# Substitutions in a nanobody against a bacterial cupin domain-containing protein

The target, a bacterial cupin domain-containing protein: MYYVREGEVAGLELPGRLWKKLVGPEDGNCRNMIFGVVIFPPGSDPGSHRHENEEEIIYVISGRGETTVEGKVYRLEPGVAVFTSPGEEHGVKNTGSEPLVLISVFSPPVRPGSYDRKEPNPSANVKEENNG

The starting nanobody, numbered sequentially rather than by an antibody scheme: EVQLVESGGGVVQPGGSLRLSCAASGFTSNTGDMYWYRQAAGIERELIASIFSDGSTYYVDSVKGRFTISRDNSENTMYLQMNSLRAEDTGLYYCARFEVARVNGKVYFRGPTMYWGQGTLVTVSS

A model of the two together, with the target as the first chain:
Amino acid sequence: MYYVREGEVAGLELPGRLWKKLVGPEDGNCRNMIFGVVIFPPGSDPGSHRHENEEEIIYVISGRGETTVEGKVYRLEPGVAVFTSPGEEHGVKNTGSEPLVLISVFSPPVRPGSYDRKEPNPSANVKEENNG
Amino acid sequence: EVQLVESGGGVVQPGGSLRLSCAASGFTSNTGDMYWYRQAAGIERELIASIFSDGSTYYVDSVKGRFTISRDNSENTMYLQMNSLRAEDTGLYYCARFEVARVNGKVYFRGPTMYWGQGTLVTVSS
């Protein structure tokens, strides 16, 4: 069992959004998923990404926006849930006048932000071959 | 205490120009995301332009090509250059800022994340 208040947990600044892990690995016995709150400031459009091995669900708490999944656009508004399968390219855009606030769940767990591209364009070449 | 103060509003004829300013003070950073909102009579306040910490910008379609958002981080001031003004641009223009608390380099967000100025009135009339 694990209990946490959102306001007592430090969050992360990610490109175009804030992310706060509330429950995940190392929080009691939550080994198979990670659960967080994501805030997209007004006008945010951080681009798309994909998760090779993870299922993702988002659920809209407040605000309005769009999600693009494999090139198709879906409206986001309170009460909407979106499931994306491993490998599906997806992104979230805040098209509203207020912050867009989501719950985000991954299974299996992922390190928040590890899936963001370092360059904005889809230069899907090898990331770096001789870096240590 | 955080504060946002707008200035530069006034009366202008259609086709005219105005430059709005927003002075920010009391924030822990000069690089937070900043926004211009517009409120016409009887309508909810709407976002019209954004400038993000990385310098990128966003505009709603109704103002693209006519309005330009910019900022001077050394003076902690944001600007909105409004050209080719139309009667439908009439309204109260608000500066807003998205800000989260930072403690020892860690980000904490609870309570409101948006801060607002009092607004500056723009009237476009012939």

All structures here, and all verdicts on whether a change helps or harms binding, are computed rather than measured.

## F52→Y, A101→R and M114→F

Carrying these substitutions, the nanobody is predicted to attach far less firmly than the starting design, which remains our baseline. Originally, F52 in CDR2 rests against target G43, M114 in CDR3 lies against target P42 and P99, and A101 makes no steady contact. The variant cannot be placed reliably on the target. A rigid ring may fit the prolines less well than flexible methionine, but any of the changes could be responsible.

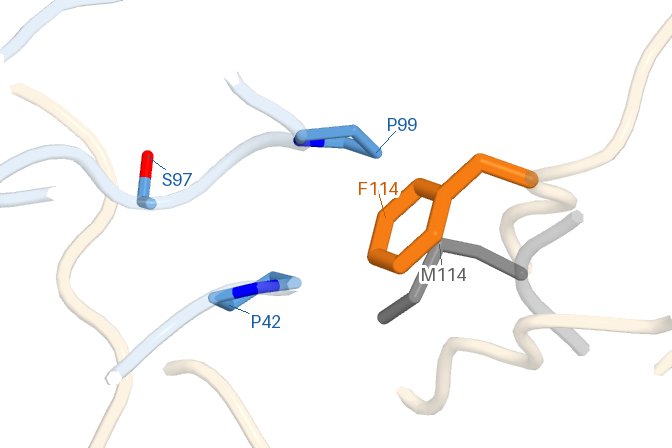
M114→F beside target P42, S97 and P99, with the old side chain gray, the new one orange and target residues blue. Dashes in these pictures mark polar contacts in a single prediction; only those that persist from model to model count as bonds in the text.

## T113→V and M114→W

This variant is expected to bind worse than the baseline and is dropped. T113 only grazes target P99, and valine keeps its shape while losing the hydroxyl. Tryptophan puts a much larger group where M114 meets target P42 and P99. Crowding is again plausible, although there is no dependable model of the new contacts.

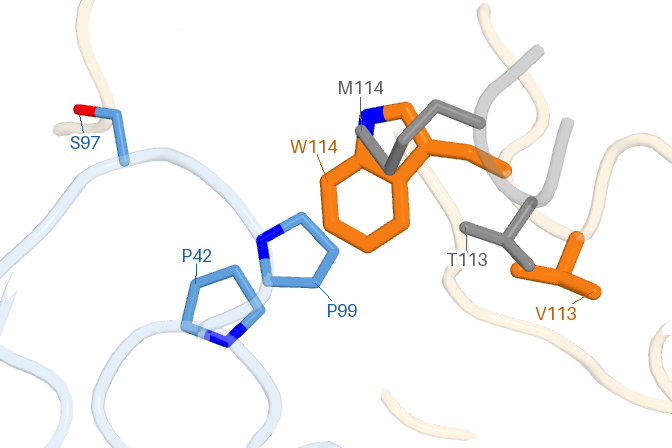
M114→W and T113→V near target P42, S97 and P99.

## Y35→W, F109→Y and M114→F

When these enter the baseline, predicted binding is greatly weakened, so none is kept. Y35 in CDR1 touches target P42, as does M114. F109 nestles among the target's strand residues L18, K20 and I39, and its backbone hydrogen-bonds to K20. Each substitution enlarges a side chain already in contact, which may leave too little room, but the resulting arrangement is uncertain.

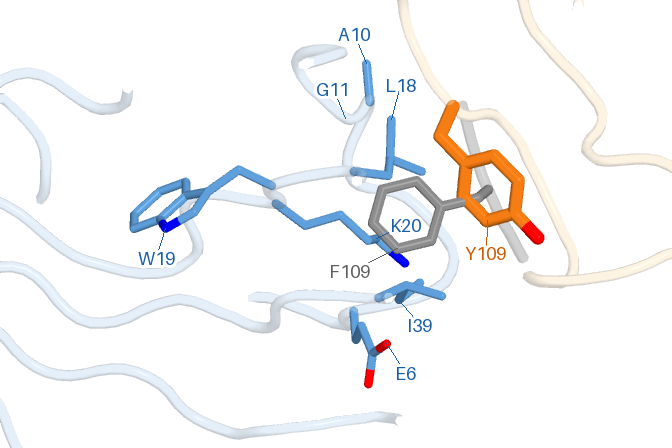
F109→Y among target residues including L18, W19, K20 and I39.

## V107→A and F109→L

Computed affinity for this variant is far below that of the baseline, which stands. V107 lies against target E13 and forms a backbone-to-backbone hydrogen bond with target G11. Alanine could keep that bond in principle, but offers less surface, as does leucine in place of the F109 ring. No convincing complex emerges, so lost nonpolar packing is only an inference.

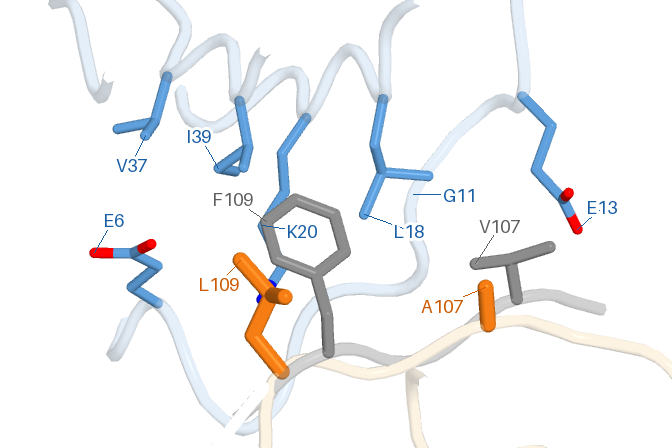
F109→L and V107→A with target G11, E13, L18, K20 and I39.

## S50→H and F52→L

With these CDR2 substitutions, the nanobody is predicted to hold on about as firmly as before, and the baseline is retained. H50, like the serine, only brushes target P42, while L52 loses the ring's contact with target G43. The nanobody shifts, so that V107 gains target L12 and Y108 loses target V9. The F52 ring therefore seems dispensable, at least alongside H50.

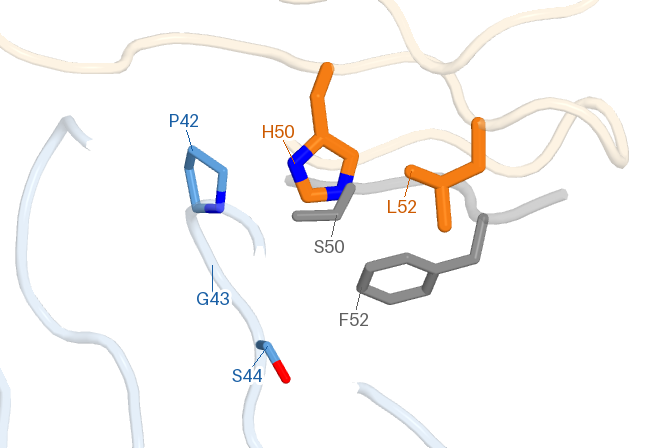
F52→L and S50→H beside target P42, G43 and S44.

## D33→M and F98→D

This variant is modelled as binding far worse and is discarded. D33 in CDR1 hardly reaches target P41, but F98 in CDR3 covers a nonpolar patch formed by target L18, I39, P41 and P99. Aspartate there would have to shed water without an opposite charge to compensate. That is a plausible cause, though the variant has no reliable placement and D33→M may contribute.

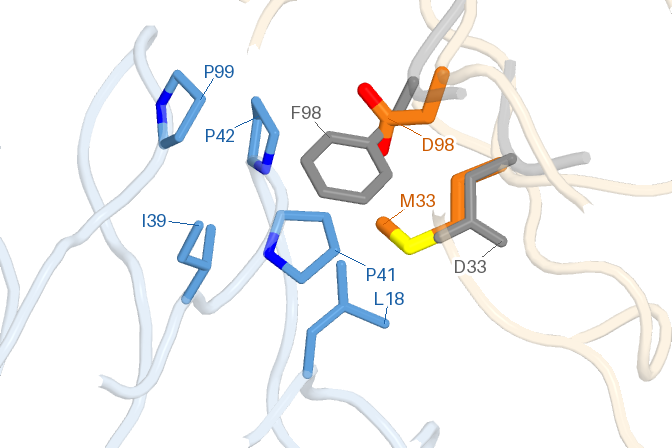
F98→D and D33→M, overlaid on the earlier pose, near target L18, I39, P41 and P99.

## F98→E, V100→I and Y108→D

Introducing this set sharply weakens predicted binding, and the baseline is unchanged. Glutamate again brings charge to the nonpolar patch, while isoleucine enlarges V100 where it meets target L18. Aspartate removes the Y108 ring from the target's loop residues V9 and A10. The new contacts cannot be read with confidence, but both acids look poorly matched to these hydrocarbon surfaces.

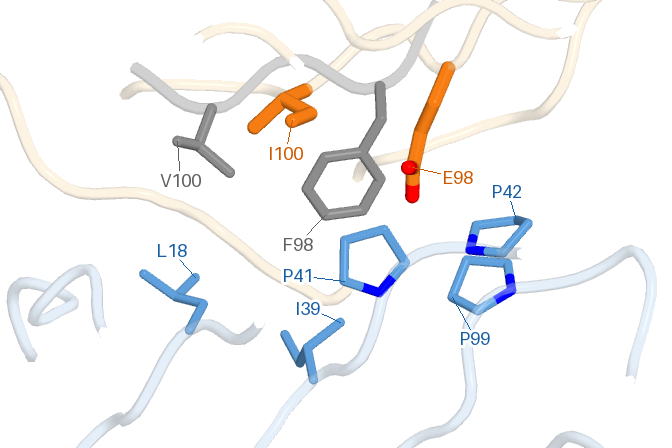
F98→E and V100→I facing target L18, I39, P41, P42 and P99.

## F52→I, F109→L and R110→Q

Predicted affinity is lower than the baseline's, so this variant is set aside. R110 lies against G7 in a target helix and hydrogen-bonds to its backbone, which the shorter glutamine might not reach. The other substitutions take rings away from target G43 and from the target's L18, K20 and I39 surface. Without a trustworthy structure, the cause remains open.

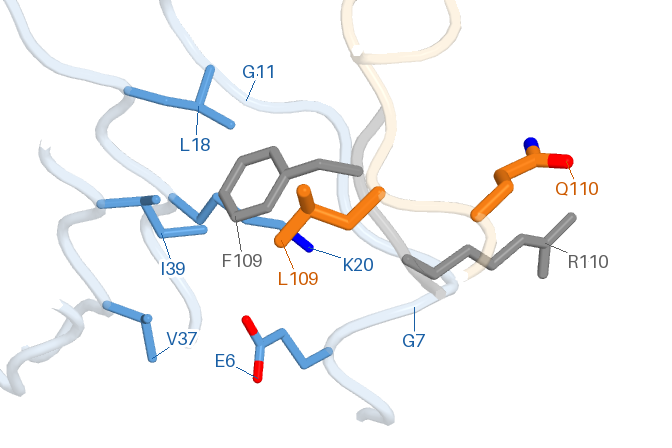
F109→L and R110→Q with target E6, G7, L18, K20 and I39.

## Y108→P and F109→Y

Bearing this pair, the nanobody is expected to attach much less firmly, and neither is adopted. Proline removes the ring that meets target V9 and A10. It also constrains the chain between V107 and F109, whose backbones both hydrogen-bond to the target. Tyrosine adds a hydroxyl to the largely nonpolar surroundings of F109. Either could disturb the fit, and the modelling finds no settled orientation.

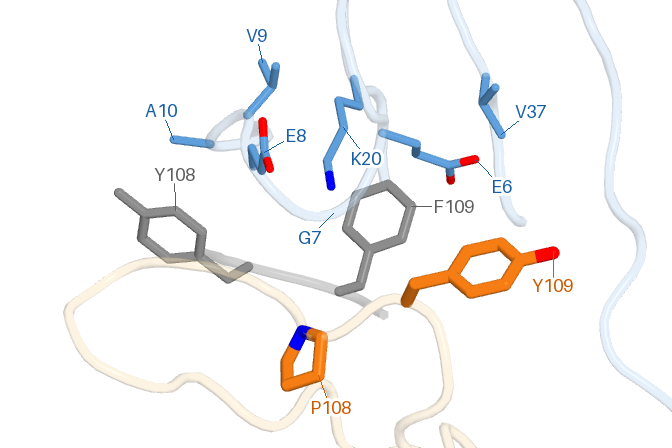
F109→Y and Y108→P, overlaid on the earlier pose, near target E6, V9, A10 and K20.

## F52→R and Y108→N

This variant is predicted to bind worse and is not carried forward. A charged side chain replaces the ring at target G43, and a small amide replaces the ring at target V9 and A10. Their new positions are uncertain. Since losing the F52 ring is tolerated in an earlier variant, suspicion leans toward Y108→N, although arginine could bring its own penalty.

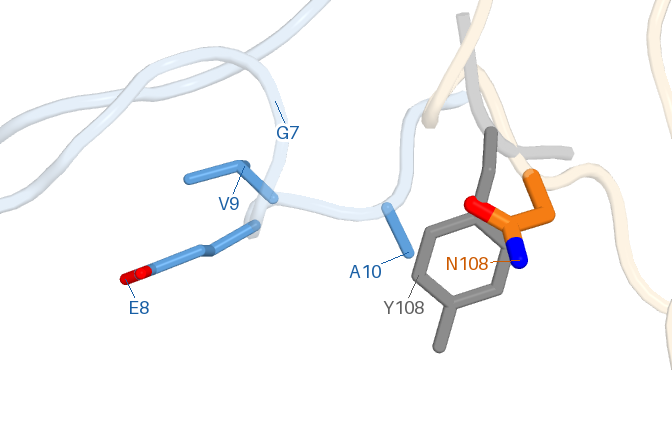
Y108→N beside target G7, E8, V9 and A10.

## Y108→R and R110→Y

When these residues are exchanged, computed binding falls steeply, so the baseline stays. The swap takes away both the ring against target V9 and A10 and the arginine that bonds to target G7. No reliable geometry shows what replaces those contacts, and the loss cannot be assigned to either substitution alone.

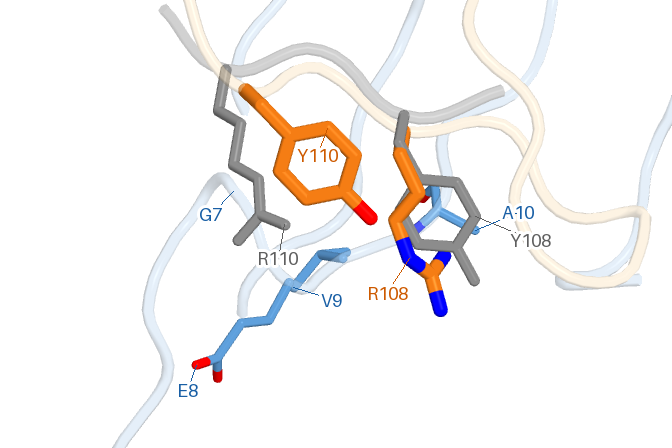
Y108→R and R110→Y along target G7, E8, V9 and A10.

## F98→L, R110→S and P112→V

Predicted affinity is higher, and this variant becomes the baseline. P112 makes no steady contact, whereas V112 settles against target I39 and P99, part of the patch formerly covered by F98. L98 only skims target P99, and S110 gives up the hydrogen bond to target G7, keeping just glancing contacts.

As the nanobody repositions, S50 gains a hydrogen bond to the backbone of target P42, while V100 leaves target L18 and M114 leaves target P42. Valine may be taking over the ring's hydrophobic role, but the gain belongs to the whole set.

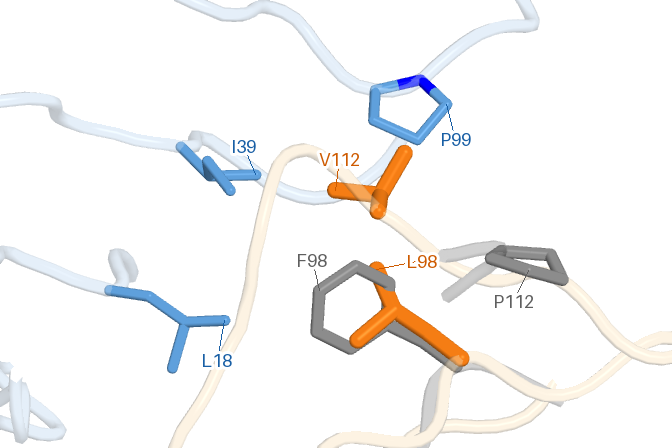
F98→L and P112→V at target L18, I39 and P99, with the old binder overlaid on the new pose.

## Y58→N and V107→T

With this pair, the nanobody is predicted to attach less firmly than the new baseline, which is retained. In CDR2, the packing of Y58 against target G43 gives way to a hydrogen bond from N58 to that residue's backbone. T107 keeps the backbone bond to target G11 and adds a hydrogen bond to target E13, but loses valine's packing against G11. The pose also moves. New hydrogen bonds must replace bonds to water, and here they may not repay the lost packing.

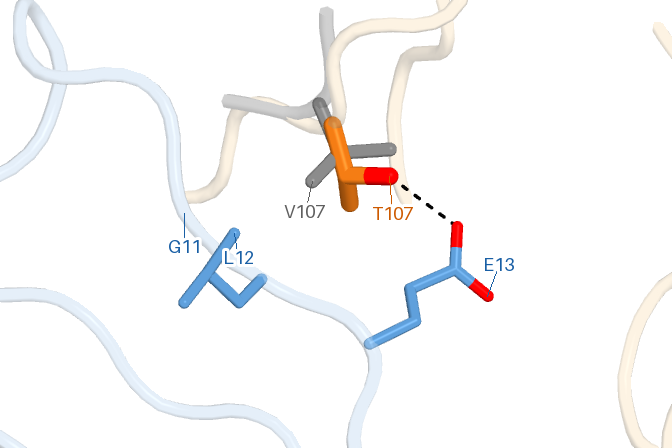
V107→T beside target G11, L12 and E13.

## V103→R and S110→Y

This variant is expected to bind better and takes over as the baseline. Where S110 only grazes target E6, G7 and K20, Y110 lies against the helix at E6 and G7, with a shift in pose. Glycine leaves the helix backbone exposed, which suits a flat ring. Position 103 has no steady contact before or after, so tyrosine is the likelier contributor, though it is not tested alone. The earlier loss with Y108→R and R110→Y may thus reflect the arginine or the different baseline.

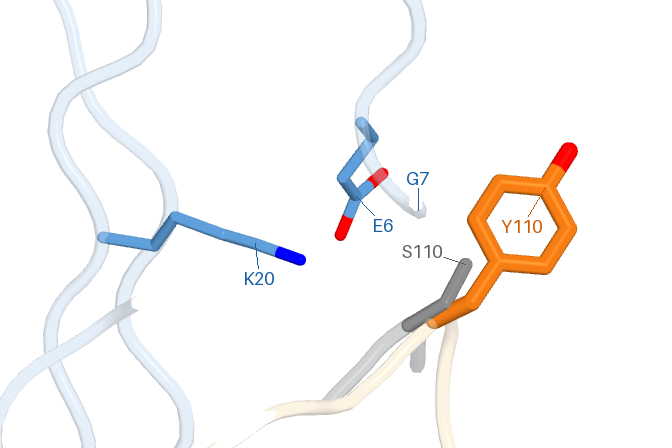
S110→Y with target E6, G7 and K20.

## R102→Y and Y108→W

Adding these leaves predicted binding essentially unchanged, and neither is kept. Y102 forfeits arginine's salt bridge with target E13 and scarcely reaches that residue. W108 spans target V9 and A10, whereas Y108 in this baseline meets only A10. A gain in packing may offset the lost charge pair, or both effects may be small.

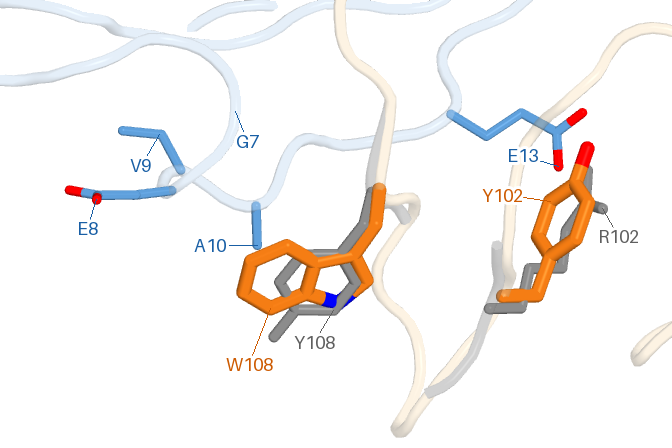
Y108→W and R102→Y near target V9, A10 and E13.

## G55→I and Y108→P

Modelled affinity is far lower, so the baseline holds. G55 in CDR2 makes only marginal contact with target E128, while Y108 rests on target A10. The variant has no dependable bound position. Proline at 108 again accompanies a large loss, consistent with a missing ring or distorted backbone, although replacing a flexible glycine could also strain CDR2.

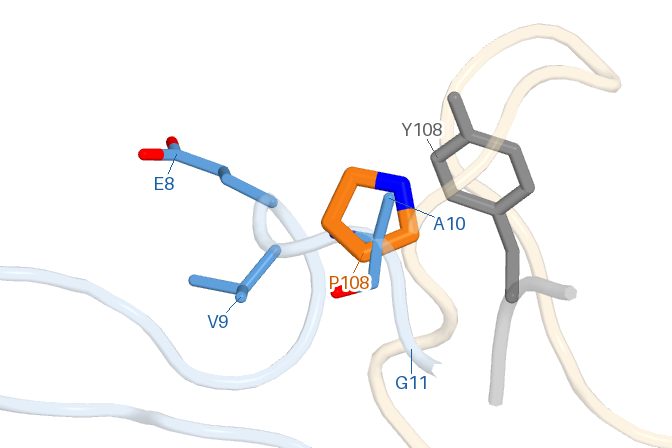
Y108→P, overlaid on the earlier pose, beside target E8, V9, A10 and G11.

## A101→E and G111→P

Carrying these substitutions, the nanobody is predicted to attach more firmly, and both are kept. Neither new residue contacts the target steadily, and the faint contacts of G111 with target E6 and I39 disappear. Nearby, F109 gains contact with target G11 and W19, while V107 loses target L12. Direct contacts at the substituted sites do not explain the gain. Proline may stiffen CDR3 in a useful shape, but an effect of glutamate cannot be excluded.

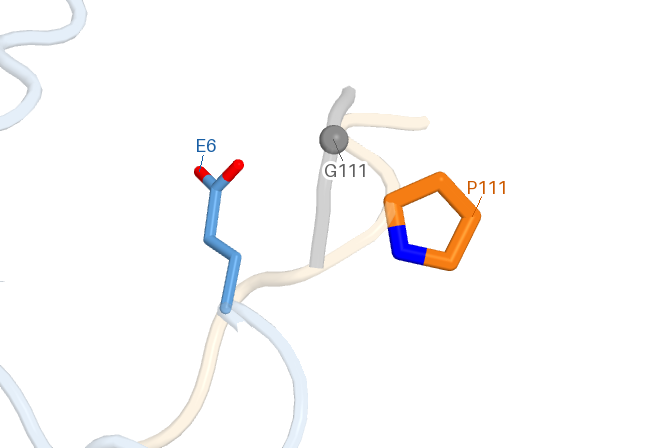
G111→P near target E6.

## The resulting design

This last variant is the best overall and is predicted to bind far better than the start. It carries F98→L, A101→E, V103→R, R110→Y (by way of serine), G111→P and P112→V, all in CDR3.

Its sequence: EVQLVESGGGVVQPGGSLRLSCAASGFTSNTGDMYWYRQAAGIERELIASIFSDGSTYYVDSVKGRFTISRDNSENTMYLQMNSLRAEDTGLYYCARLEVERRNGKVYFYPVTMYWGQGTLVTVSS

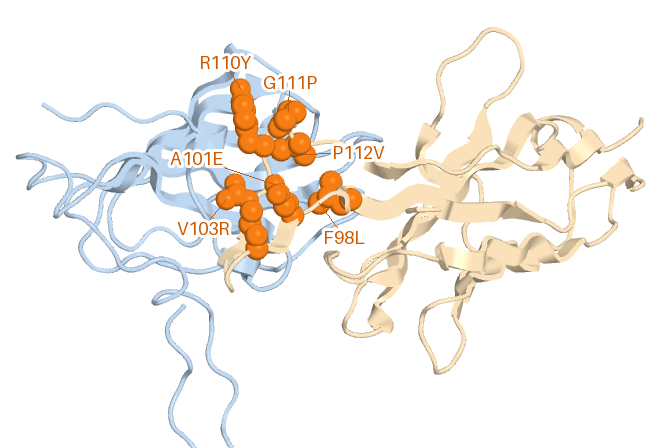
The whole final complex, with the target pale blue, the binder pale orange and side chains that differ from the start as orange spheres.

## What this target wants from a binder

The predictions favor a CDR3 that runs along the target's early helix, loop and strands, with the backbones of V107 and F109 hydrogen-bonded to target G11 and K20. They favor an aromatic ring at 108, tyrosine or possibly tryptophan, over target V9 and A10, phenylalanine at 109 against target L18, W19, K20 and I39, and tyrosine at 110 against target E6 and G7. R102 pairs with target E13, though it appears replaceable alongside W108.

For the nonpolar patch at target I39, P41 and P99, the preferred combination is L98, V112 and M114, all hydrophobic and of moderate size, with P111 perhaps supporting the loop. Outside CDR3, Y35, S50, F52 and Y58 meet the target loop from P42 to S44, and T31 touches target L18. Framework residues Y37 and L47 hydrogen-bond to target S97, although no variant tests them.

The predictions disfavor variants with an acid at binder position 98, proline or a nonaromatic polar residue at 108, leucine or tyrosine at 109, or an aromatic ring at 114. They also disfavor trading packing for hydrogen bonds at 58 and 107. Each of these is seen only in combination with other substitutions, so the patterns that recur across variants deserve the most weight.